# Editing a nanobody against a Streptomyces peptidase

The target is a peptidase, or possibly one domain of it, from an unclassified Streptomyces.

Target sequence: MTVKRYPVAPGVRLNVRSGPGTRYGIVKVLPEGVSVPVNCQTPGTWVTGTYGTTNIWDNIGNGEYVSDAYVKTGSDGYVTVRCA

Starting nanobody: EVQLVESGGGLVQPGGSLRLSCAASGRTGNILAMAWFRQAPGQEREFVAGIILIIDTLLYADSVRGRFTNSRDNSKNTLYLQMNSLRAEDTAVYYCAAALERERLRPYYPSEYDYWGQGTLVTVSS

Co-folded model of the target and the binder:
């Protein structure tokens, strides 16, 4: 299965965390206008963002997670496999 | 089933205050969010203020920020809206709404809410 890429919300510099939650440390910040690979998705901390309020988090790399509330997947739910 | 009952509406002068209450009853354990919407004549319902219950996050429309305050009493399943510095443009029927648990909620949109109260009228006039 090919890993799909999705755009980050316009005008957003999105924090990338070491785990699926706002209590995990920020490992980098994505610039505006990027798209991210969504390798798997997992529930975590609830976040209110551009695309609503959700607890879905996207793995975009090894030890790299972003809240799905800022990622335009076109779906309210999960669009790929669960992490684990 | 969830039932929502608003109270506290009335007639008030500009600059005045009112406190609205929304009592929730029934199977309230699965409520993700509660919100106040308002509808003036000839207008669509618009978001006023809300709360995402699991994270206690308060949301406000820009038009009411700094003037209206949401709060709740967990023991009574009651959402309050304290409305200060009222203006003529705040005149509307105010509705309490509740959204059940789901994977994603768009809290500003009325279509996202599963249960609605009957509404309480707020009139701001000299």
């Amino acid at each position: 299965m090919t890993v799909k890429r999705y755009p980050v919300a316009p005008g957003v510099r999105l924090n990338v965390r070491s785990g699926p939650g706002t209590r995990y440390g920020i490992v980098k910040v994505l610039p505006e206008g990027v798209s991210v690979p969504v390798n798997c998705q997992t529930p975590g901390t609830w976040v209110t963002g551009t695309y609503g309020t959700t607890n879905i988090w996207d793995n975009i790399g090894n030890g790299e997670y972003v809240s799905d509330a800022y990622v335009k997947t076109g779906s309210d739910g999960y669009v790929t496999v669960r992490c684990a | 089933e969830v039932q929502l009952v608003e109270s506290g509406g009335g007639l008030v002068q500009p600059g005045g205050s009112l406190r609205l209450s929304c009592a929730a009853s029934g199977r309230t354990g699965n409520i993700l969010a509660m919100a106040w919407f308002r509808q003036a004549p000839g207008q669509e319902r618009e978001f006023v203020a809300g709360i995402i219950l699991i994270i206690d996050t308060l949301l406000y429309a820009d038009s009411v920020r700094g003037r209206f305050t949401n709060s709740r009493d967990n023991s009574k399943n009651t959402l309050y809206l304290q409305m200060n510095s009222l203006r003529a443009e705040d005149t509307a029927v105010y509705y309490c709404a509740a959204a059940l648990e789901r994977e994603r909620l768009r809290p500003y949109y009325p279509s996202e809410y599963d249960y609605w109260g009957q509404g309480t009228l707020v009139t701001v006039s000299s």

The site is mostly loops, including the target's Trp46, Thr48, Tyr51 to Asn55, Asp68 and Asp76. Numbering is sequential along each chain and follows no antibody scheme.

All structures and the effects of all edits are inferred from computer predictions, not measured. Each round edits the reference, meaning the best binder so far, which stays unchanged unless a replacement is announced.

## Round 1: I55P/R104K

The binder's Ile55, in CDR2, rests against target Trp46. Its Arg104, in CDR3, forms a salt bridge with target Asp68, hydrogen bonds to the Tyr51 and Asp76 backbones, and lies against Thr54 and Asp76. Does I55P/R104K make a better or a worse binder?

A much worse one, by prediction. No reliable placement emerges, so new contacts cannot be read. Proline could distort CDR2 and lysine could shed hydrogen bonds, but their effects are not separated here.

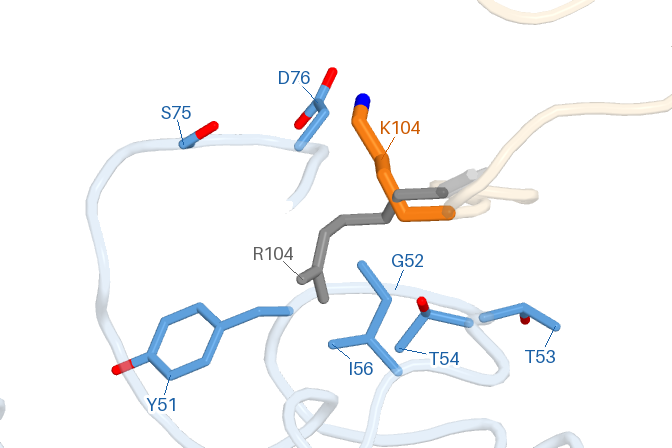
R104K overlaid on the reference pose near target Tyr51, Thr54 and Asp76, with the old side chain gray, the new one orange and target residues blue. Dashes in these pictures mark polar contacts in a single prediction; the text follows the consensus of the predictions, so the two can differ.

## Round 2: E103H/R104H

Binder Glu103, also in CDR3, makes a backbone hydrogen bond with target Thr54 and leans on Gly77 and Tyr78. Is predicted binding lower or higher when both it and Arg104 become histidine?

Far lower, with no dependable pose. Histidine is shorter than arginine and mostly neutral, so it plausibly cannot maintain the bridge to target Asp68. The edit at 103 may also contribute.

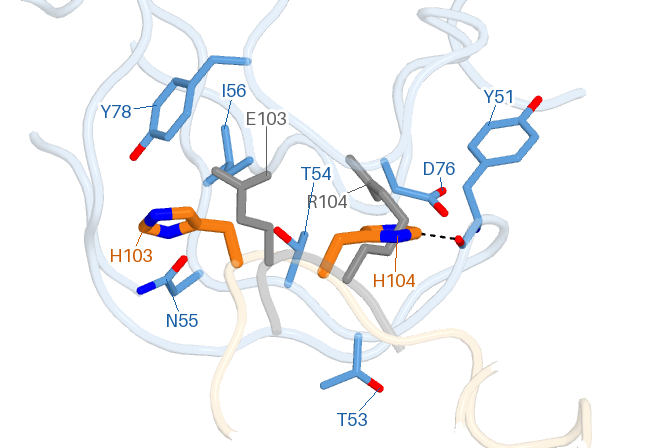
E103H/R104H beside target Tyr51, Thr54, Asp76 and Tyr78.

## Round 3: D56G/R104K

Binder Asp56, in CDR2, has no lasting contact with the target, whereas Arg104 engages both target Asp68 and Asp76. Is binding preserved in D56G/R104K?

No, it is predicted to fall sharply, and the placement is uncertain. Glycine may loosen CDR2, though suspicion falls more naturally on the edit that disturbs direct contacts.

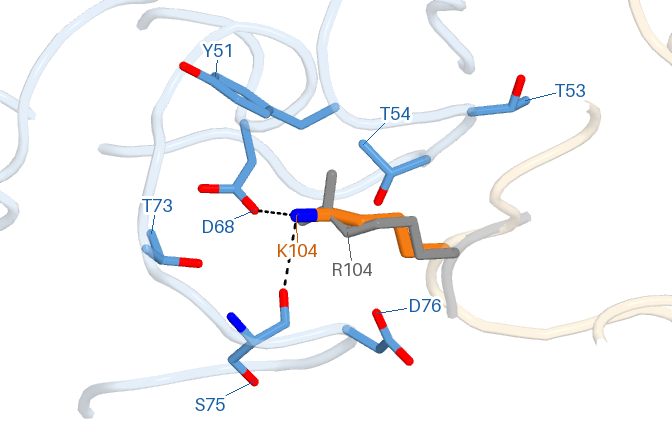
R104K near target Tyr51, Thr54, Asp68 and Asp76.

## Round 4: R104K

Here only the binder's Arg104 changes, keeping a positive charge where it meets target Asp68. Would you expect R104K to improve, impair or maintain binding?

It likely impairs binding severely, and no trustworthy complex forms. This edit alone could account for rounds 1 and 3. Charge is apparently insufficient: arginine's flat guanidinium group can donate hydrogen bonds to several spaced acceptors, an arrangement that lysine's single amino group struggles to copy.

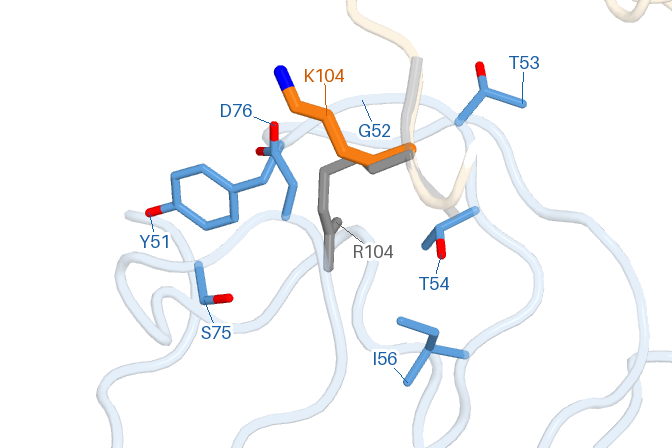
R104K superimposed on the reference pose among target Tyr51, Thr53, Thr54 and Asp76.

## Round 5: R102Y/R104Y

Binder Arg102, in CDR3, only grazes target Trp46, while Arg104 bridges to target Asp68. Do tyrosines at both positions give a better or a worse binder?

The prediction is a far worse binder, without a settled pose. Two positive charges vanish beside a site with two aspartates, though neither edit is isolated.

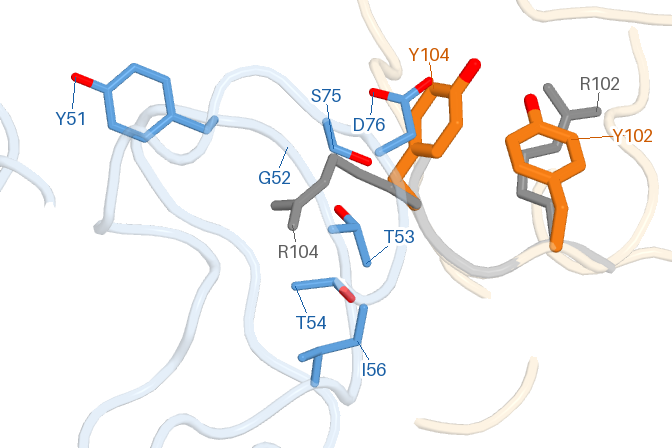
R102Y/R104Y laid over the reference pose, with target Tyr51, Thr54 and Asp76.

## Round 6: I54V/R104K

The binder's Ile54, in CDR2, sits against target Trp46, and Arg104 holds its polar network. Is modelled binding lower or higher after I54V/R104K?

Much lower, and the binder finds no convincing position. Since R104K does this unaided, we learn little about trimming a carbon from Ile54.

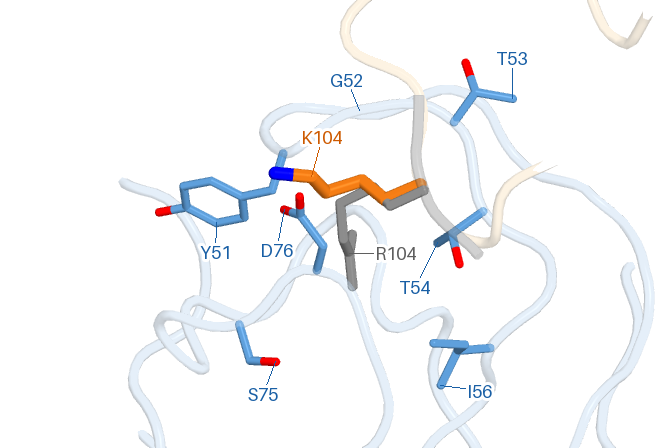
R104K mapped onto the reference pose beside target Tyr51, Thr54 and Asp76.

## Round 7: I54Y/R104H

Now binder Ile54 offers target Trp46 an aromatic ring, and histidine replaces the Arg104 that pairs with target Asp68. Does binding survive I54Y/R104H?

No, a large loss is predicted, with the pose unresolved. Tyrosine might crowd the tryptophan, but losing the guanidinium could be explanation enough.

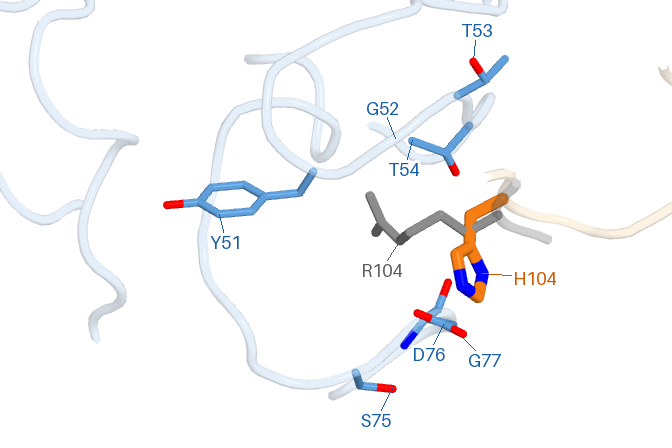
R104H overlaid on the reference pose near target Tyr51, Thr54 and Asp76.

## Round 8: R106L

Binder Arg106, in CDR3, forms a salt bridge with target Asp76. Is R106L likely to improve, impair or maintain binding?

It likely impairs binding greatly, leaving no credible placement. Leucine has neither charge nor side-chain hydrogen-bond donors to offer a carboxylate, which suggests that this salt bridge matters in its own right.

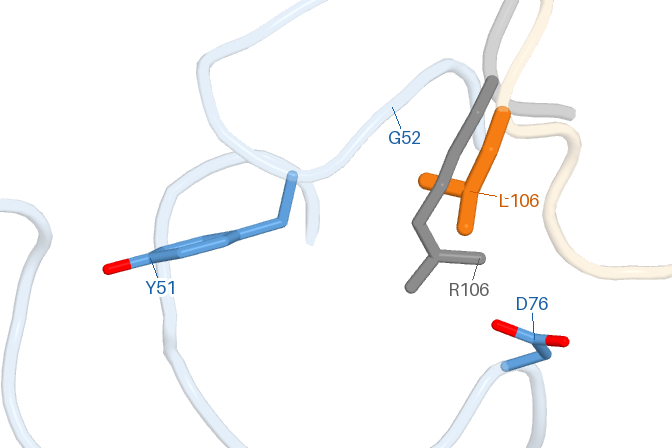
R106L beside target Tyr51, Gly52 and Asp76.

## Round 9: L59E/E103K

Binder Leu59, in CDR2, brushes target Thr48, and Glu103 contacts target Thr54, Gly77 and Tyr78. Is L59E/E103K a better or a worse binder?

It is computed to be much worse, with no reliable pose. One edit adds a charge and the other reverses one, even though both arginines at 104 and 106 remain. The contacts do not reveal which is responsible.

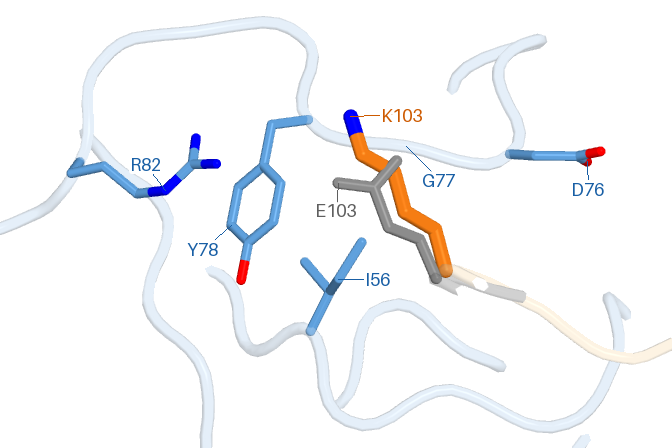
E103K superimposed on the reference pose near target Asp76, Gly77, Tyr78 and Arg82.

## Round 10: R104Y

This time tyrosine alone replaces binder Arg104, the partner of target Asp68 and the Tyr51 and Asp76 backbones. Is predicted binding lower or higher?

Far lower, and the docking is again uncertain. Tyrosine brings bulk and one hydroxyl but no charge. Like lysine and histidine, it seems unable to serve all of arginine's partners.

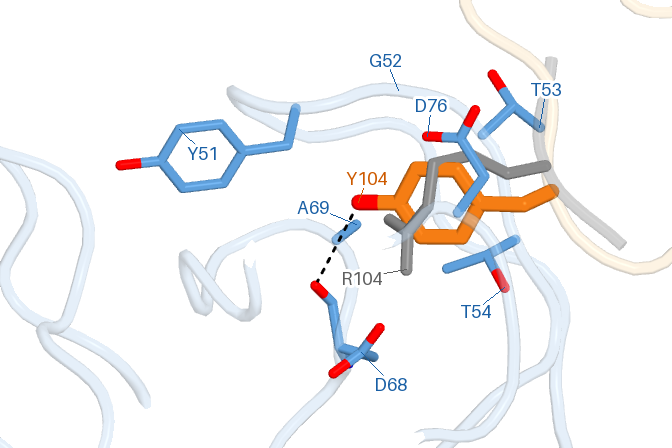
R104Y among target Tyr51, Thr54, Asp68 and Asp76.

## Round 11: I52V/R106I

The binder's Ile52, in CDR2, presses on target Thr53, and Arg106 pairs with target Asp76. Is binding preserved after I52V/R106I?

No, it is predicted to drop steeply, without a dependable complex. Isoleucine, like leucine, cannot form the salt bridge, although the smaller valine may also cost some packing.

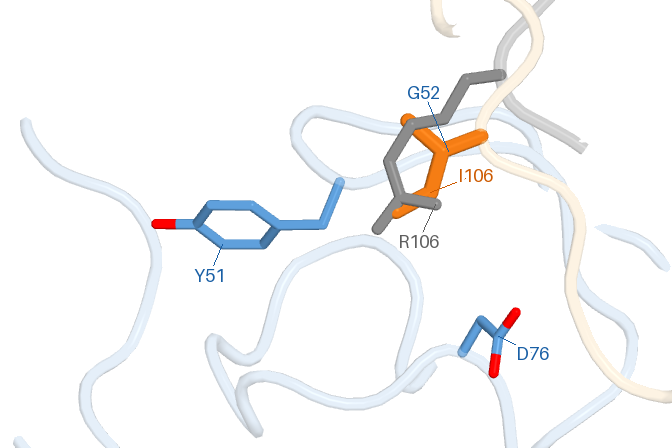
R106I near target Tyr51, Gly52 and Asp76.

## Round 12: I55T/R106N

Binder Ile55 lies on target Trp46, and Arg106 balances target Asp76. Should two neutral polar replacements improve, impair or maintain binding?

They likely impair it heavily, and no clear pose results. Asparagine can hydrogen bond but lacks arginine's reach and charge, while threonine offers the tryptophan less nonpolar surface. Either could matter.

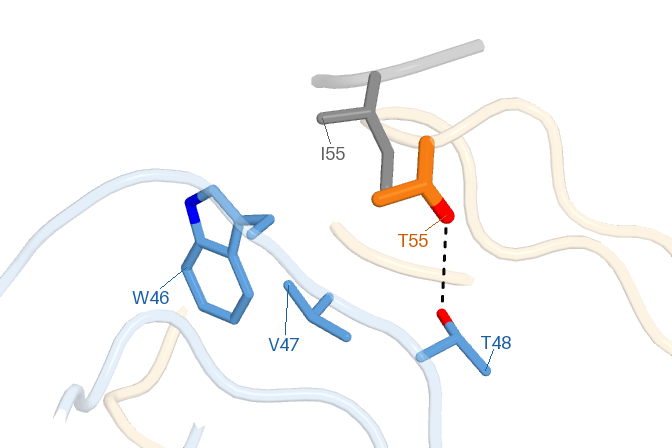
I55T beside target Trp46, Val47 and Thr48.

## Round 13: P107H

Binder Pro107, in CDR3, makes only glancing contact with target Thr53. Does P107H yield a better or a worse binder?

A better one, by prediction, and it becomes the reference. His107 has no persistent target contact, so contacts do not explain the gain. Removing proline's backbone constraint may let the neighbouring residues settle more comfortably.

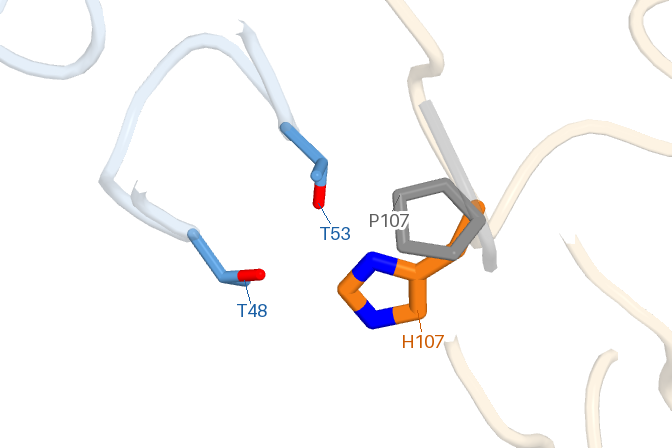
P107H with target Thr48 and Thr53.

## Round 14: E101I/E103P

In the binder's CDR3, Glu101 has no regular target partner, while Glu103 makes its backbone hydrogen bond with target Thr54 and touches Gly77 and Tyr78. Is modelled binding lower or higher after E101I/E103P?

Higher, so both edits join P107H in the reference. Ile101 just reaches target Trp46. Pro103 keeps the Thr54 bond but gives up the Gly77 and Tyr78 contacts, and binder Arg104 loses a hydrogen bond that the previous reference made to the target's Asp68 backbone. Removing two negative charges near an acidic site may help, as may stiffening the loop, but neither edit can claim the credit alone.

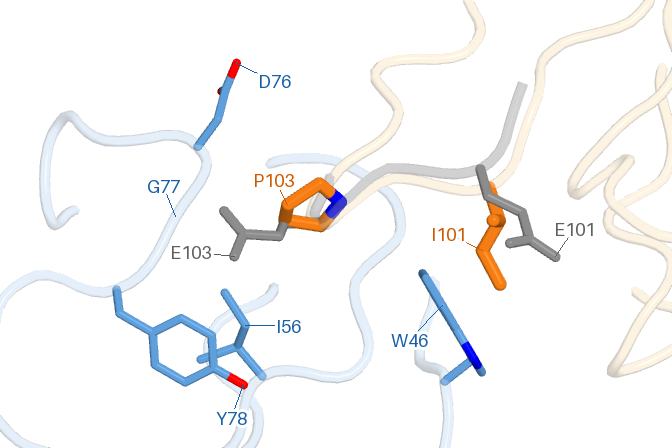
E101I/E103P near target Trp46, Asp76, Gly77 and Tyr78.

## Round 15: I52T/R102D

Binder Ile52 rests on target Thr53, and Arg102 skims target Trp46. Does I52T/R102D preserve binding?

No, the predicted reduction is large, and the placement becomes unreliable. Threonine may weaken the packing, or aspartate may bring unwelcome negative charge into CDR3.

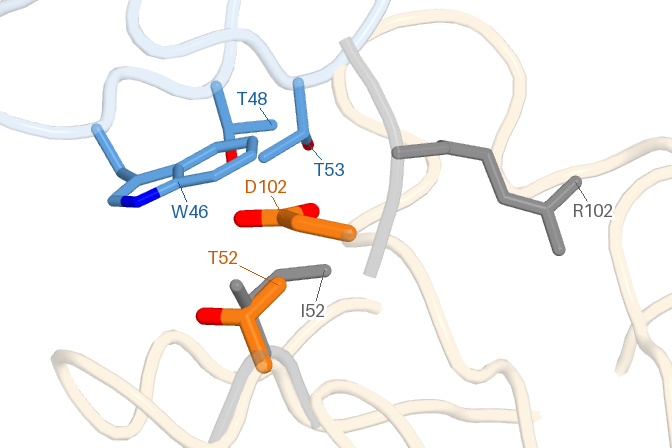
I52T/R102D laid over the reference pose beside target Trp46, Thr48 and Thr53.

## Round 16: I54T/R104H

In this reference, binder Ile54 still meets target Trp46, and Arg104 still bridges to target Asp68 and bonds to the Tyr51 backbone. Do you expect I54T/R104H to improve, impair or maintain binding?

It likely impairs binding severely, with no trustworthy pose. The need for arginine seems to persist in the revised loop, though a more polar residue at 54 could add to the loss.

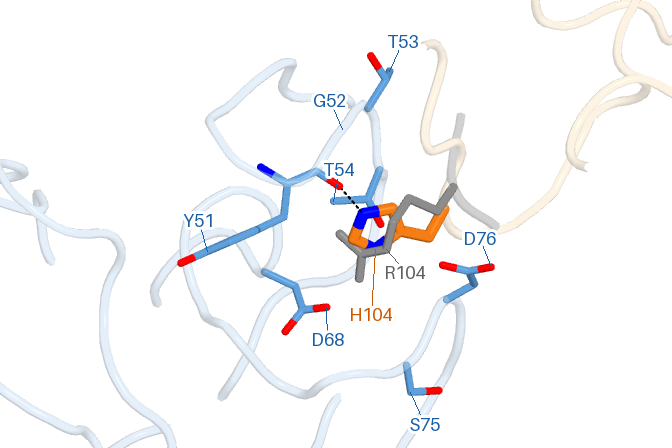
R104H among target Tyr51, Thr54, Asp68 and Asp76.

## Round 17: I55W/R102I

Binder Ile55 nestles against target Trp46, which Arg102 touches only lightly. Is I55W/R102I a better or a worse binder?

Far worse, according to the prediction, and without a settled position. Tryptophan may be too bulky here, or Arg102 may matter more than its faint contact suggests.

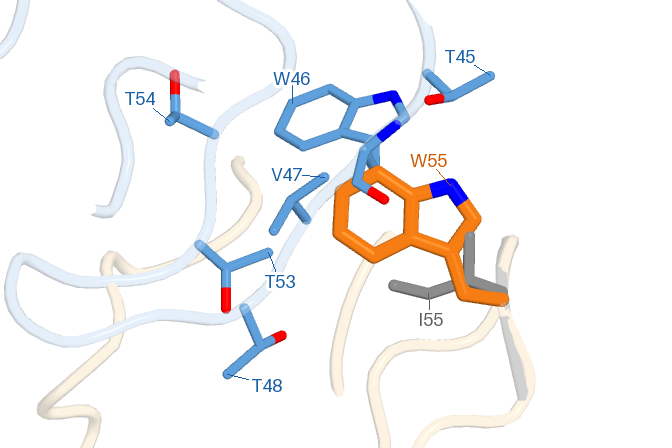
I55W overlaid on the reference pose near target Trp46, Thr48 and Thr53.

## Round 18: T57E/P103E

Binder Thr57, in CDR2, grazes target Thr48, and Pro103 makes a backbone hydrogen bond with target Thr54. Is predicted binding lower or higher with glutamate at both positions?

Lower, though less dramatically than in the earlier losses. Glu57 hydrogen bonds to target Thr48, and Glu103 keeps the Thr54 bond while recovering contact with Gly77 and Tyr78. Extra contacts thus do not guarantee a gain; added negative charge or lost rigidity may outweigh them.

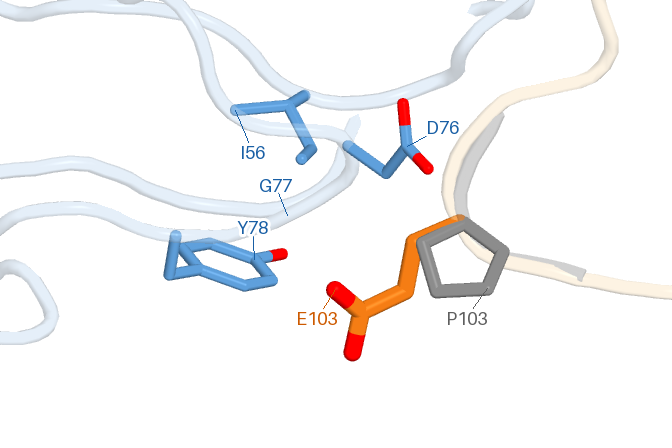
P103E beside target Asp76, Gly77 and Tyr78.

## Round 19: T57E/Y109V

Binder Thr57 again starts in light contact with target Thr48, while Tyr109, in CDR3, makes no consistent target contact. Is binding preserved in T57E/Y109V?

Preserved and improved, by prediction, so both edits enter the reference. Glu57 hydrogen bonds to target Thr48, presumably helped by its longer reach. Val109 has no stable target contact, and binder Arg104 regains its bond to the target's Asp68 backbone. This points toward P103E as the burden in round 18, but without T57E alone, the gain cannot be assigned to either edit.

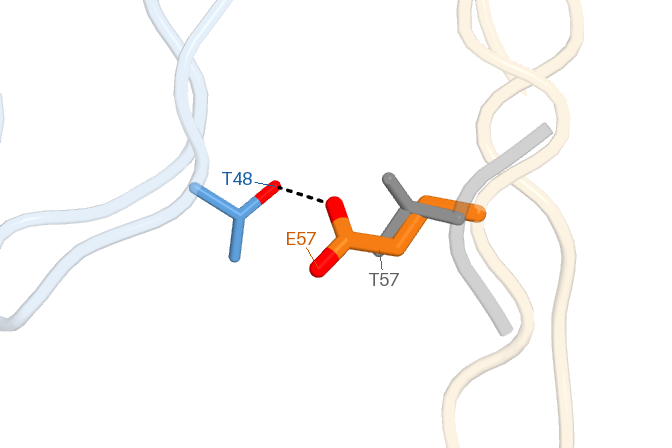
T57E next to target Thr48.

## The resulting design

The best design overall carries T57E/E101I/E103P/P107H/Y109V. It is predicted to bind far better than the starting nanobody, and its interface is modelled with confidence.

Final sequence: EVQLVESGGGLVQPGGSLRLSCAASGRTGNILAMAWFRQAPGQEREFVAGIILIIDELLYADSVRGRFTNSRDNSKNTLYLQMNSLRAEDTAVYYCAAALIRPRLRHYVPSEYDYWGQGTLVTVSS

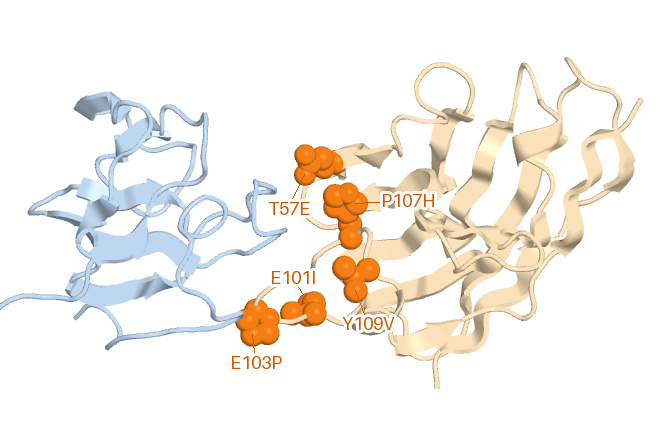
The whole final complex, with the target pale blue, the binder pale orange and side chains that differ from the start as orange spheres.

## What this target wants

Above all, the predictions favor arginine at binder positions 104 and 106. Arg104 bridges to target Asp68 and bonds to the Tyr51, Asp68 and Asp76 backbones, while Arg106 pairs with Asp76. Avoid lysine, histidine or tyrosine at 104, and neutral side chains at 106. Around them, the backbones of binder Pro103 and Leu105 hydrogen bond to target Thr54 and Thr53.

The modelled nonpolar contacts come from binder Leu32, Ile54 and Ile55 on target Trp46, and Ile52 on Thr53. Keeping these aliphatic side chains, along with Arg102, is prudent, although none was changed alone.

At the margins, the predictions favor histidine over proline at binder 107, Ile101 together with Pro103, and Glu57, reaching target Thr48, together with Val109. They suggest caution about adding acidic residues to CDR3, where binder Glu112 already lies near the like charge of target Asp76.